Substitutions in a minibinder against a Rieske domain-containing protein

A helical lysine, flanked by aromatic side chains and a leucine, stood out in the binding site on this Rieske domain-containing protein from Pseudomonadota. An 83-residue minibinder laid its strands across that helical patch and the neighbouring loops. Nothing was measured experimentally; all structures and binding effects were computational predictions.

Target sequence: MERRRFVTGCAAVATIAGLSVSTHAWAAATPRLYSRARLVDIHGDPLKVRQLASRTNYLFSYPFAATPCFLLDLGRPVAAAASLLRADGATYAWSGGVGARHSVVAFSAICAHKLAYPTREVSFIRFQPSRSPTSDGNVIHCCADHSVYDPAAGARVVSGPAPQPLAAILLDYDTERDELTALGTVGAEQFDPFFRKYDFKLALDYGAGKARLPVGATTVVRELTEYCRQTIQC

Starting binder: GQIVTIEYKGQNLEFEIVSVDGENVIIKYNGEEVDVEVLQRDDDMVFVRVRVPDLKGKLINVYFLILEDPKGDRYLIDPLVKE

Structure prediction before any mutation:
Amino acid sequence: MERRRFVTGCAAVATIAGLSVSTHAWAAATPRLYSRARLVDIHGDPLKVRQLASRTNYLFSYPFAATPCFLLDLGRPVAAAASLLRADGATYAWSGGVGARHSVVAFSAICAHKLAYPTREVSFIRFQPSRSPTSDGNVIHCCADHSVYDPAAGARVVSGPAPQPLAAILLDYDTERDELTALGTVGAEQFDPFFRKYDFKLALDYGAGKARLPVGATTVVRELTEYCRQTIQC
Amino acid sequence: GQIVTIEYKGQNLEFEIVSVDGENVIIKYNGEEVDVEVLQRDDDMVFVRVRVPDLKGKLINVYFLILEDPKGDRYLIDPLVKE
Repeated sequence: MERRRFVTGCAAVATIAGLSVSTHAWAAATPRLYSRARLVDIHGDPLKVRQLASRTNYLFSYPFAATPCFLLDLGRPVAAAASLLRADGATYAWSGGVGARHSVVAFSAICAHKLAYPTREVSFIRFQPSRSPTSDGNVIHCCADHSVYDPAAGARVVSGPAPQPLAAILLDYDTERDELTALGTVGAEQFDPFFRKYDFKLALDYGAGKARLPVGATTVVRELTEYCRQTIQC
Repeated sequence: GQIVTIEYKGQNLEFEIVSVDGENVIIKYNGEEVDVEVLQRDDDMVFVRVRVPDLKGKLINVYFLILEDPKGDRYLIDPLVKE
């Protein structure tokens, strides 16, 4: 089935007697590739997608040692999104869910508004499987600023002050082995401002100069609640 | 102020974050204000260090990542102790 992939631009017409057709230009962002990292369990064995519990908030690091990502099995097929929008006006495509049911998604866990992220002690941002007083269920909700993202729609913002979606993590799914490998990102990365904002904290957590090292050939997947002592509900 | 209790080597260390107002951060330990070093800040975060004795008299560094609550009424704290 063919769909229109882009919007033809036209220039806006200033009103004087007579009208003219205008053209619009659209920009598209491309994915950014990083070193491949196989997702593994806490024993270092390749994670099998069938082992993921549905609608459970998992966490892994990618592409750097300190940059957290969510991994989620939404329990239903997740369609591609053809035209997500960054704050700078660039658009990008997102390929939807992976895995045997096309239900597995991954996004940066760095909130796109003020860069709240999961620490070992506290996280304002997390996947919310059930409705709360402040948002619907099946969303990623940052309780620091009430930015709410729809993981079934490429983590697009559905409410709150975030100016753009969470960056998506590109995953390769090995159908024969039921395994996942992270390949890169698409959308708007927050890495430079993240490392600037938390410079001292991350140096204490990881050691000087180590937080921005590549994660390596594997990255460990844990449940967020195993990693983080307290997730903030709102 | 918000009370923060930190478990450290079998000890319960109690702090009160009395106020966070720009660069003016007031923290109490054992009922007494302590010297607070602001290491980093931006518009919704301040990262500080205090040097205090533990319950056995050993000096330790206690770091607080202090984040503003969405309502602005209290501060959510990520503490870290280093010797």

Each mutant was compared with the reference, meaning the best design up to that point, initially the starting binder. Residues numbered above 100 belong to the target, and all others named here belong to the binder.

1. L80K replaced a strand 7 leucine that lay against target L204. Following this substitution, the target was predicted to be bound better than by the reference. The lysine still touched L204 and formed salt bridges with E121 and D205, which probably outweighed its proximity to the positive K201. L80K was carried forward.

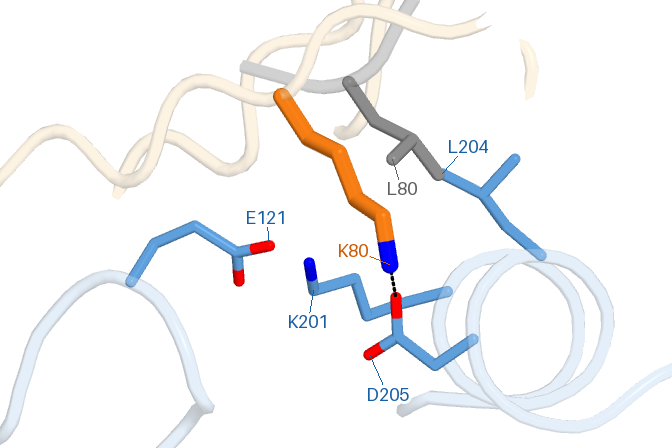
L80K, with the old side chain gray, the new one orange, and target E121, K201, L204 and D205 blue. Throughout, dashed lines are the polar contacts of just the one model drawn; the text goes by what most predictions agree on, which may be fewer bonds.

2. P70D changed a loop proline that rested on target D145. According to the prediction, it made the binder far worse at holding the target. D70 gained a backbone hydrogen bond with A144, but binder L65 lost Y198, and L76 lost F124 and A144. Freeing the loop may have disturbed packing elsewhere in this background.

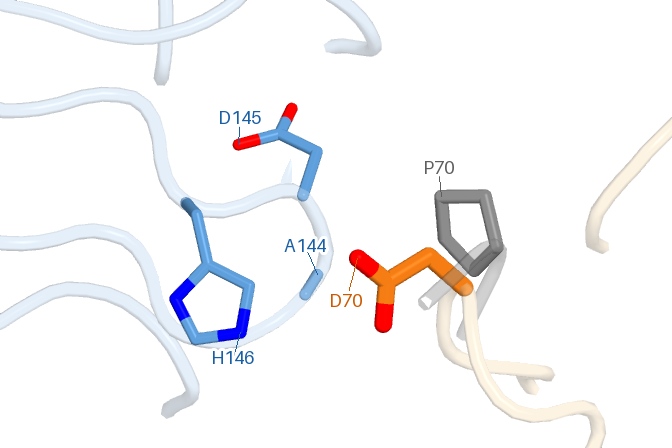
P70D beside target A144, D145 and H146.

3. L67M, at a strand 6 leucine touching target F124, was paired with P70D, at the proline on D145. This mutant seemed, in the model, to bind about as strongly as the reference, which was retained. M67 only grazed Y198, and D70 again bonded to the A144 backbone. Methionine apparently offset the cost of P70D, though the contacts did not show how.

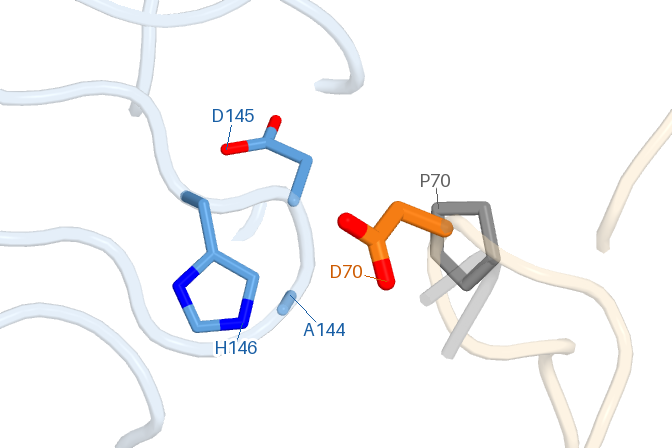
P70D in the double mutant, with target A144, D145 and H146.

4. D78Y removed a strand 7 aspartate that hydrogen-bonded to target T119, formed a salt bridge with K201 and touched V122 and F124, close to the negative E121. By the model's reckoning, the mutant was a much weaker binder than the reference. Tyrosine kept the V122 and F124 contacts but neither polar bond, suggesting that packing could not replace them.

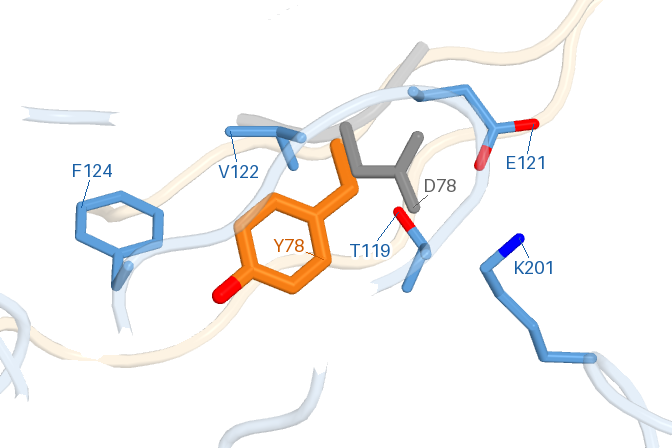
D78Y among target T119, E121, V122, F124 and K201.

5. L65W enlarged a strand 6 leucine seated on target Y198 and K201, while D78Q neutralized the aspartate linking T119 and K201. Against the reference, predicted binding was far weaker. W65 kept the leucine's partners and reached T119, whereas Q78 merely brushed E121. The lost aspartate bonds were a plausible cause, but the two substitutions could not be judged separately.

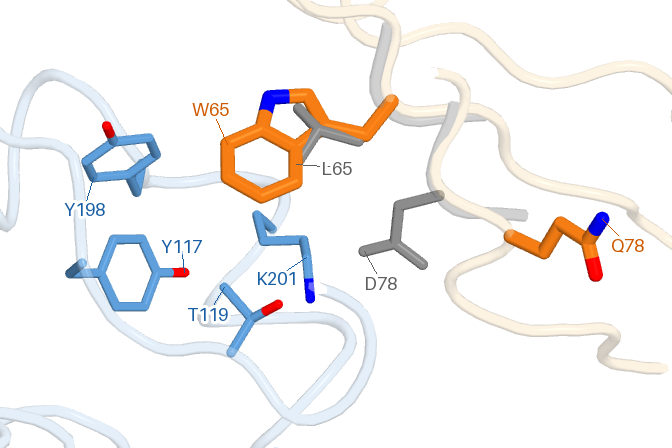
D78Q and L65W with target Y117, T119, Y198 and K201, the old binder laid onto the new pose.

6. R74Y changed a strand 7 arginine that skimmed target I232 and Q233, and D78W replaced the aspartate bonded to T119 and K201. As modelled, the pair probably impaired binding severely. Y74 hardly reached C143, while W78 lay against T119, V122 and F124 and hydrogen-bonded to the V122 backbone. The missing K201 salt bridge may have contributed, along with a lost one between binder D42 and target K197.

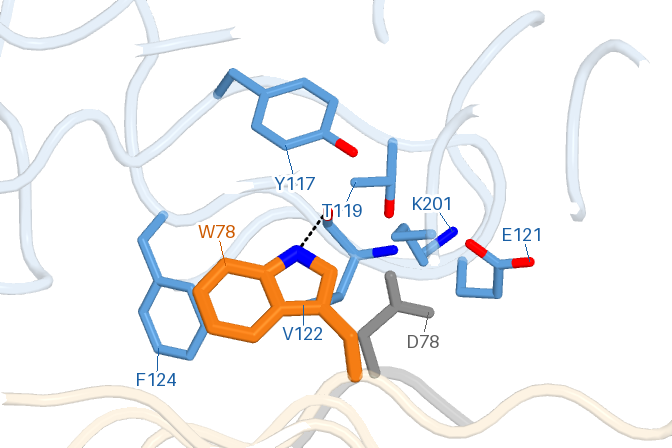
D78W with target Y117, T119, E121, V122, F124 and K201.

7. D78E lengthened the acid between target T119 and K201 by one methylene. Following this substitution, the target was expected to be bound far worse than by the reference. Glutamate kept both polar bonds, but left V122 and F124 and came near the negative D205. Charge alone thus appeared insufficient, and the shorter reach of aspartate probably mattered too.

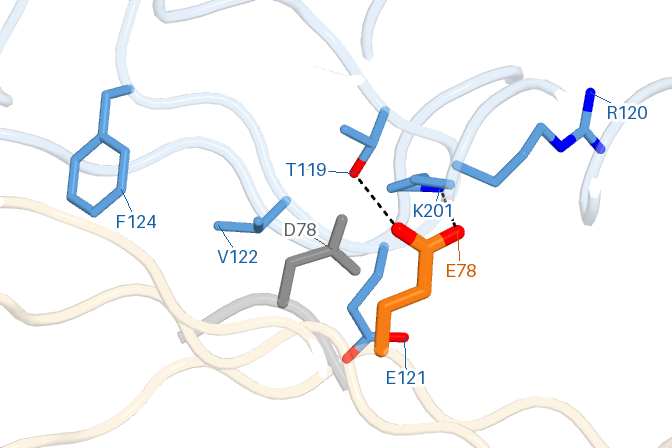
D78E with target T119, R120, E121, V122, F124 and K201.

8. L65T put a small polar residue in place of the leucine on target Y198 and K201. According to the prediction, the binder became much worse at holding the target. Threonine touched only K201, presumably being too short to cover the Y198 ring.

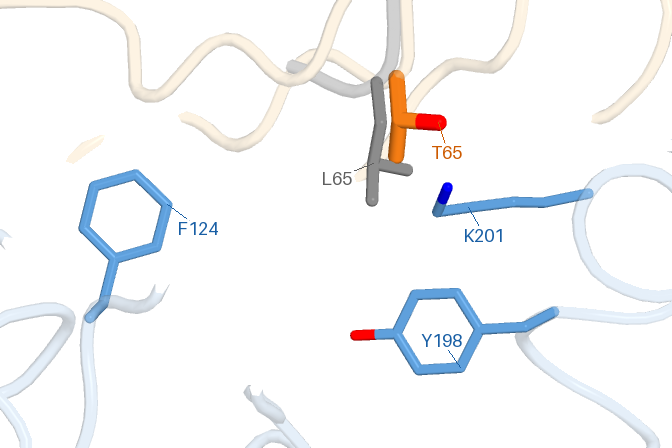
L65T near target F124, Y198 and K201.

9. D44E extended a loop aspartate that touched target K114 and paired with K197, and F47V shrank a strand 5 phenylalanine lying on F200 and K201. It seemed from the computation that the mutant bound far less strongly than the reference. It could not be placed reliably on the target, so neither its contacts nor each substitution's share of the loss could be established.

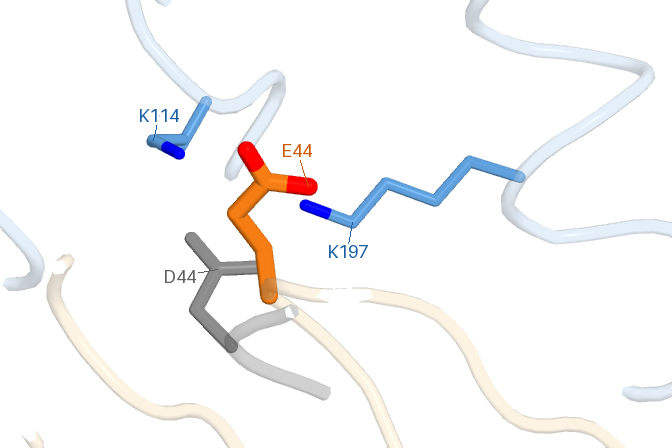
D44E with target K114 and K197, the mutant laid onto the earlier design's pose.

10. F47P exchanged the ring on target F200 and K201 for proline. By the model's reckoning, this was a far weaker binder than the reference. No dependable binding arrangement emerged. Proline lacks both the aromatic surface and a backbone amide hydrogen, so it may have damaged the strand as well as the interface.

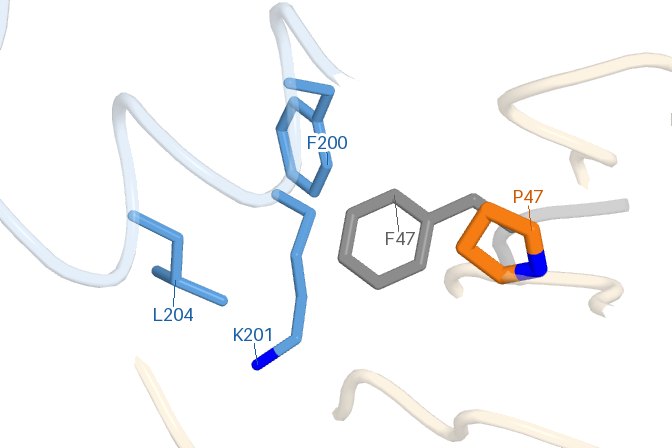
F47P with target F200, K201 and L204.

11. F47Y added a hydroxyl to the same ring on target F200 and K201. Compared with the reference, computed binding was much weaker. Tyrosine kept both partners, but binder K80 lost its salt bridge with E121, and D78 its packing against T119. Accommodating the hydroxyl may have disturbed these neighbours, although the local contacts did not explain so large a loss.

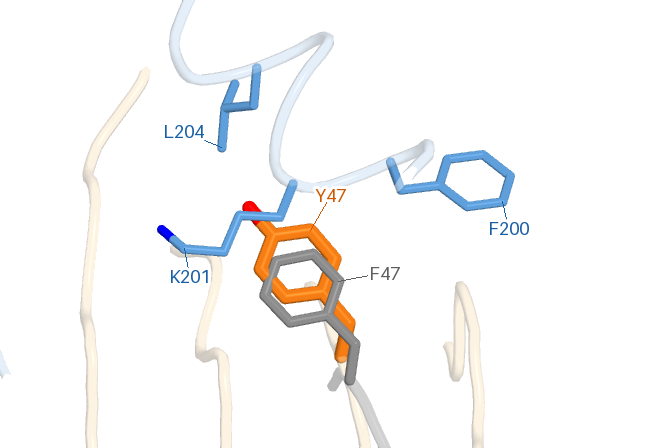
F47Y against target F200, K201 and L204.

12. L65F made the residue on target Y198 and K201 aromatic. It probably impaired binding, according to the model, though less severely than L65T. F65 retained both contacts, but binder D42 lost its salt bridge with K197 and contacts around A144 were rearranged. The larger ring perhaps fitted only at a cost elsewhere.

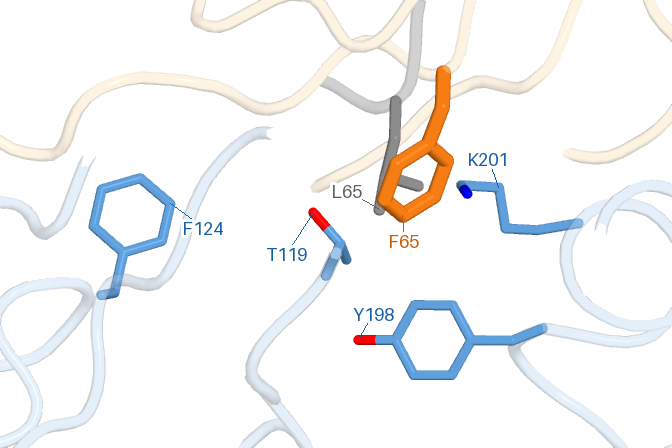
L65F with target T119, F124, Y198 and K201.

13. P70I placed a branched hydrophobic residue at the loop position touching target D145. Following the change, the target was predicted to be bound far worse than by the reference. I70 met C143, D145 and H146 and made a backbone hydrogen bond with C143. However, binder D78 lost its hydrogen bond to T119 and L76 left F124 and A144, which likely cost more than the loop gained.

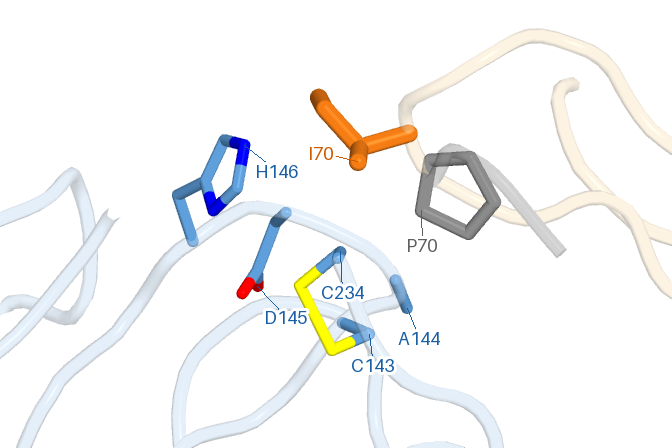
P70I with target C143, A144, D145, H146 and C234, the old binder laid onto the new pose.

14. P70D, at the proline on target D145, was combined with P79V, at a strand 7 proline in faint contact with E121 and V122. According to the prediction, the pair made the binder better at holding the target. The binder shifted, with D70 now hydrogen-bonding to H113 and forming a salt bridge with K114. V79 rested on E121, and binder Y75 settled on F124 and A144. Because P70D alone had fared badly, valine, which suits strands better than proline, may have let the aspartate reach these partners. P79V was not tried alone, and both substitutions were carried forward.

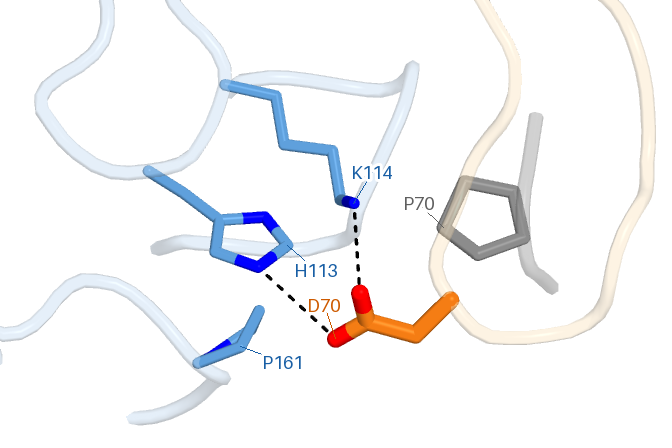
P70D with target H113, K114 and P161, the old binder laid onto the new pose.

15. L65I, made in the new reference, moved the branch point of the side chain on target Y198 and K201. The modelled mutant seemed to bind far less strongly. Like threonine, isoleucine kept K201 but lost Y198, suggesting that side chains branched next to the backbone could not span both.

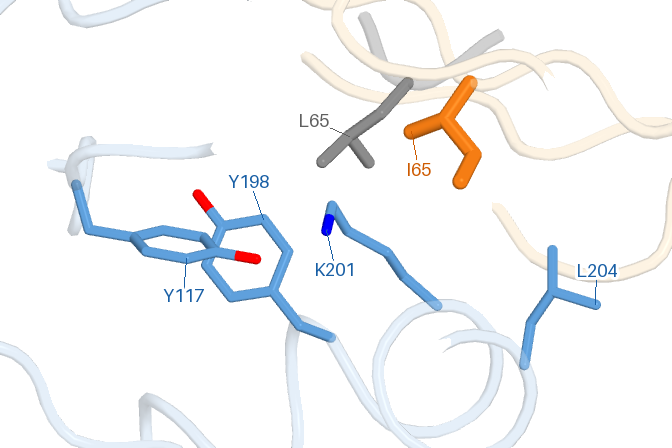
L65I with target Y117, Y198, K201 and L204.

16. Y63I and D69Y altered two strand 6 residues, a tyrosine on target L204 and an aspartate at the fringe of K114 and A144. By the model's reckoning, the mutant was a much weaker binder than the reference. I63 still touched L204 and Y69 met A144, but hydrogen bonds from binder D70 to H113 and from Q40 to the D199 backbone disappeared. Those losses may have mattered, though neither substitution could be singled out.

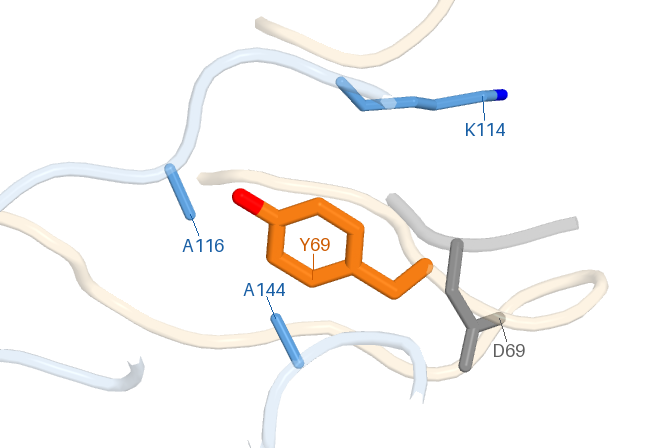
D69Y near target K114, A116 and A144.

The best design overall carried P70D, P79V and L80K. It had a confidently modelled interface and was predicted to bind far better than the starting binder.

Final binder: GQIVTIEYKGQNLEFEIVSVDGENVIIKYNGEEVDVEVLQRDDDMVFVRVRVPDLKGKLINVYFLILEDDKGDRYLIDVKVKE

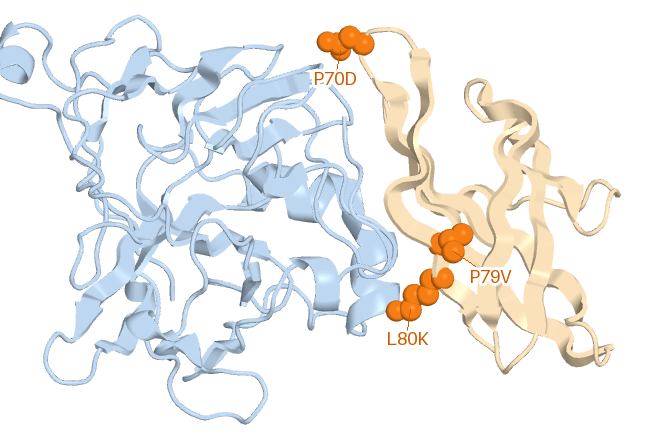
The whole final complex, with the target pale blue, the binder pale orange, and the P70D, P79V and L80K side chains as orange spheres.

Against the target's helical patch, the predictions favored closely fitted hydrophobic side chains: phenylalanine at binder position 47 on F200 and K201, and leucine at 65 on Y198 and K201. Around these they favored complementary charges, with aspartate at 78 joining T119 to K201, and lysine at 80 lying along L204 to reach D205. Aspartate at 70, facing H113 and K114, brought a gain only alongside valine at 79. The modelled interface also included Q40 bonding to the helix backbone, D42 and D44 pairing with K197, and Y63 covering L204, although none of these was varied alone.

The predictions disfavored longer or aromatic residues at 78, β-branched or aromatic residues at 65, proline or tyrosine at 47, and aspartate or isoleucine at 70 as lone substitutions. Even conservative changes at 47, 65 and 78 carried large predicted costs, so shape appeared to matter there as much as chemical class.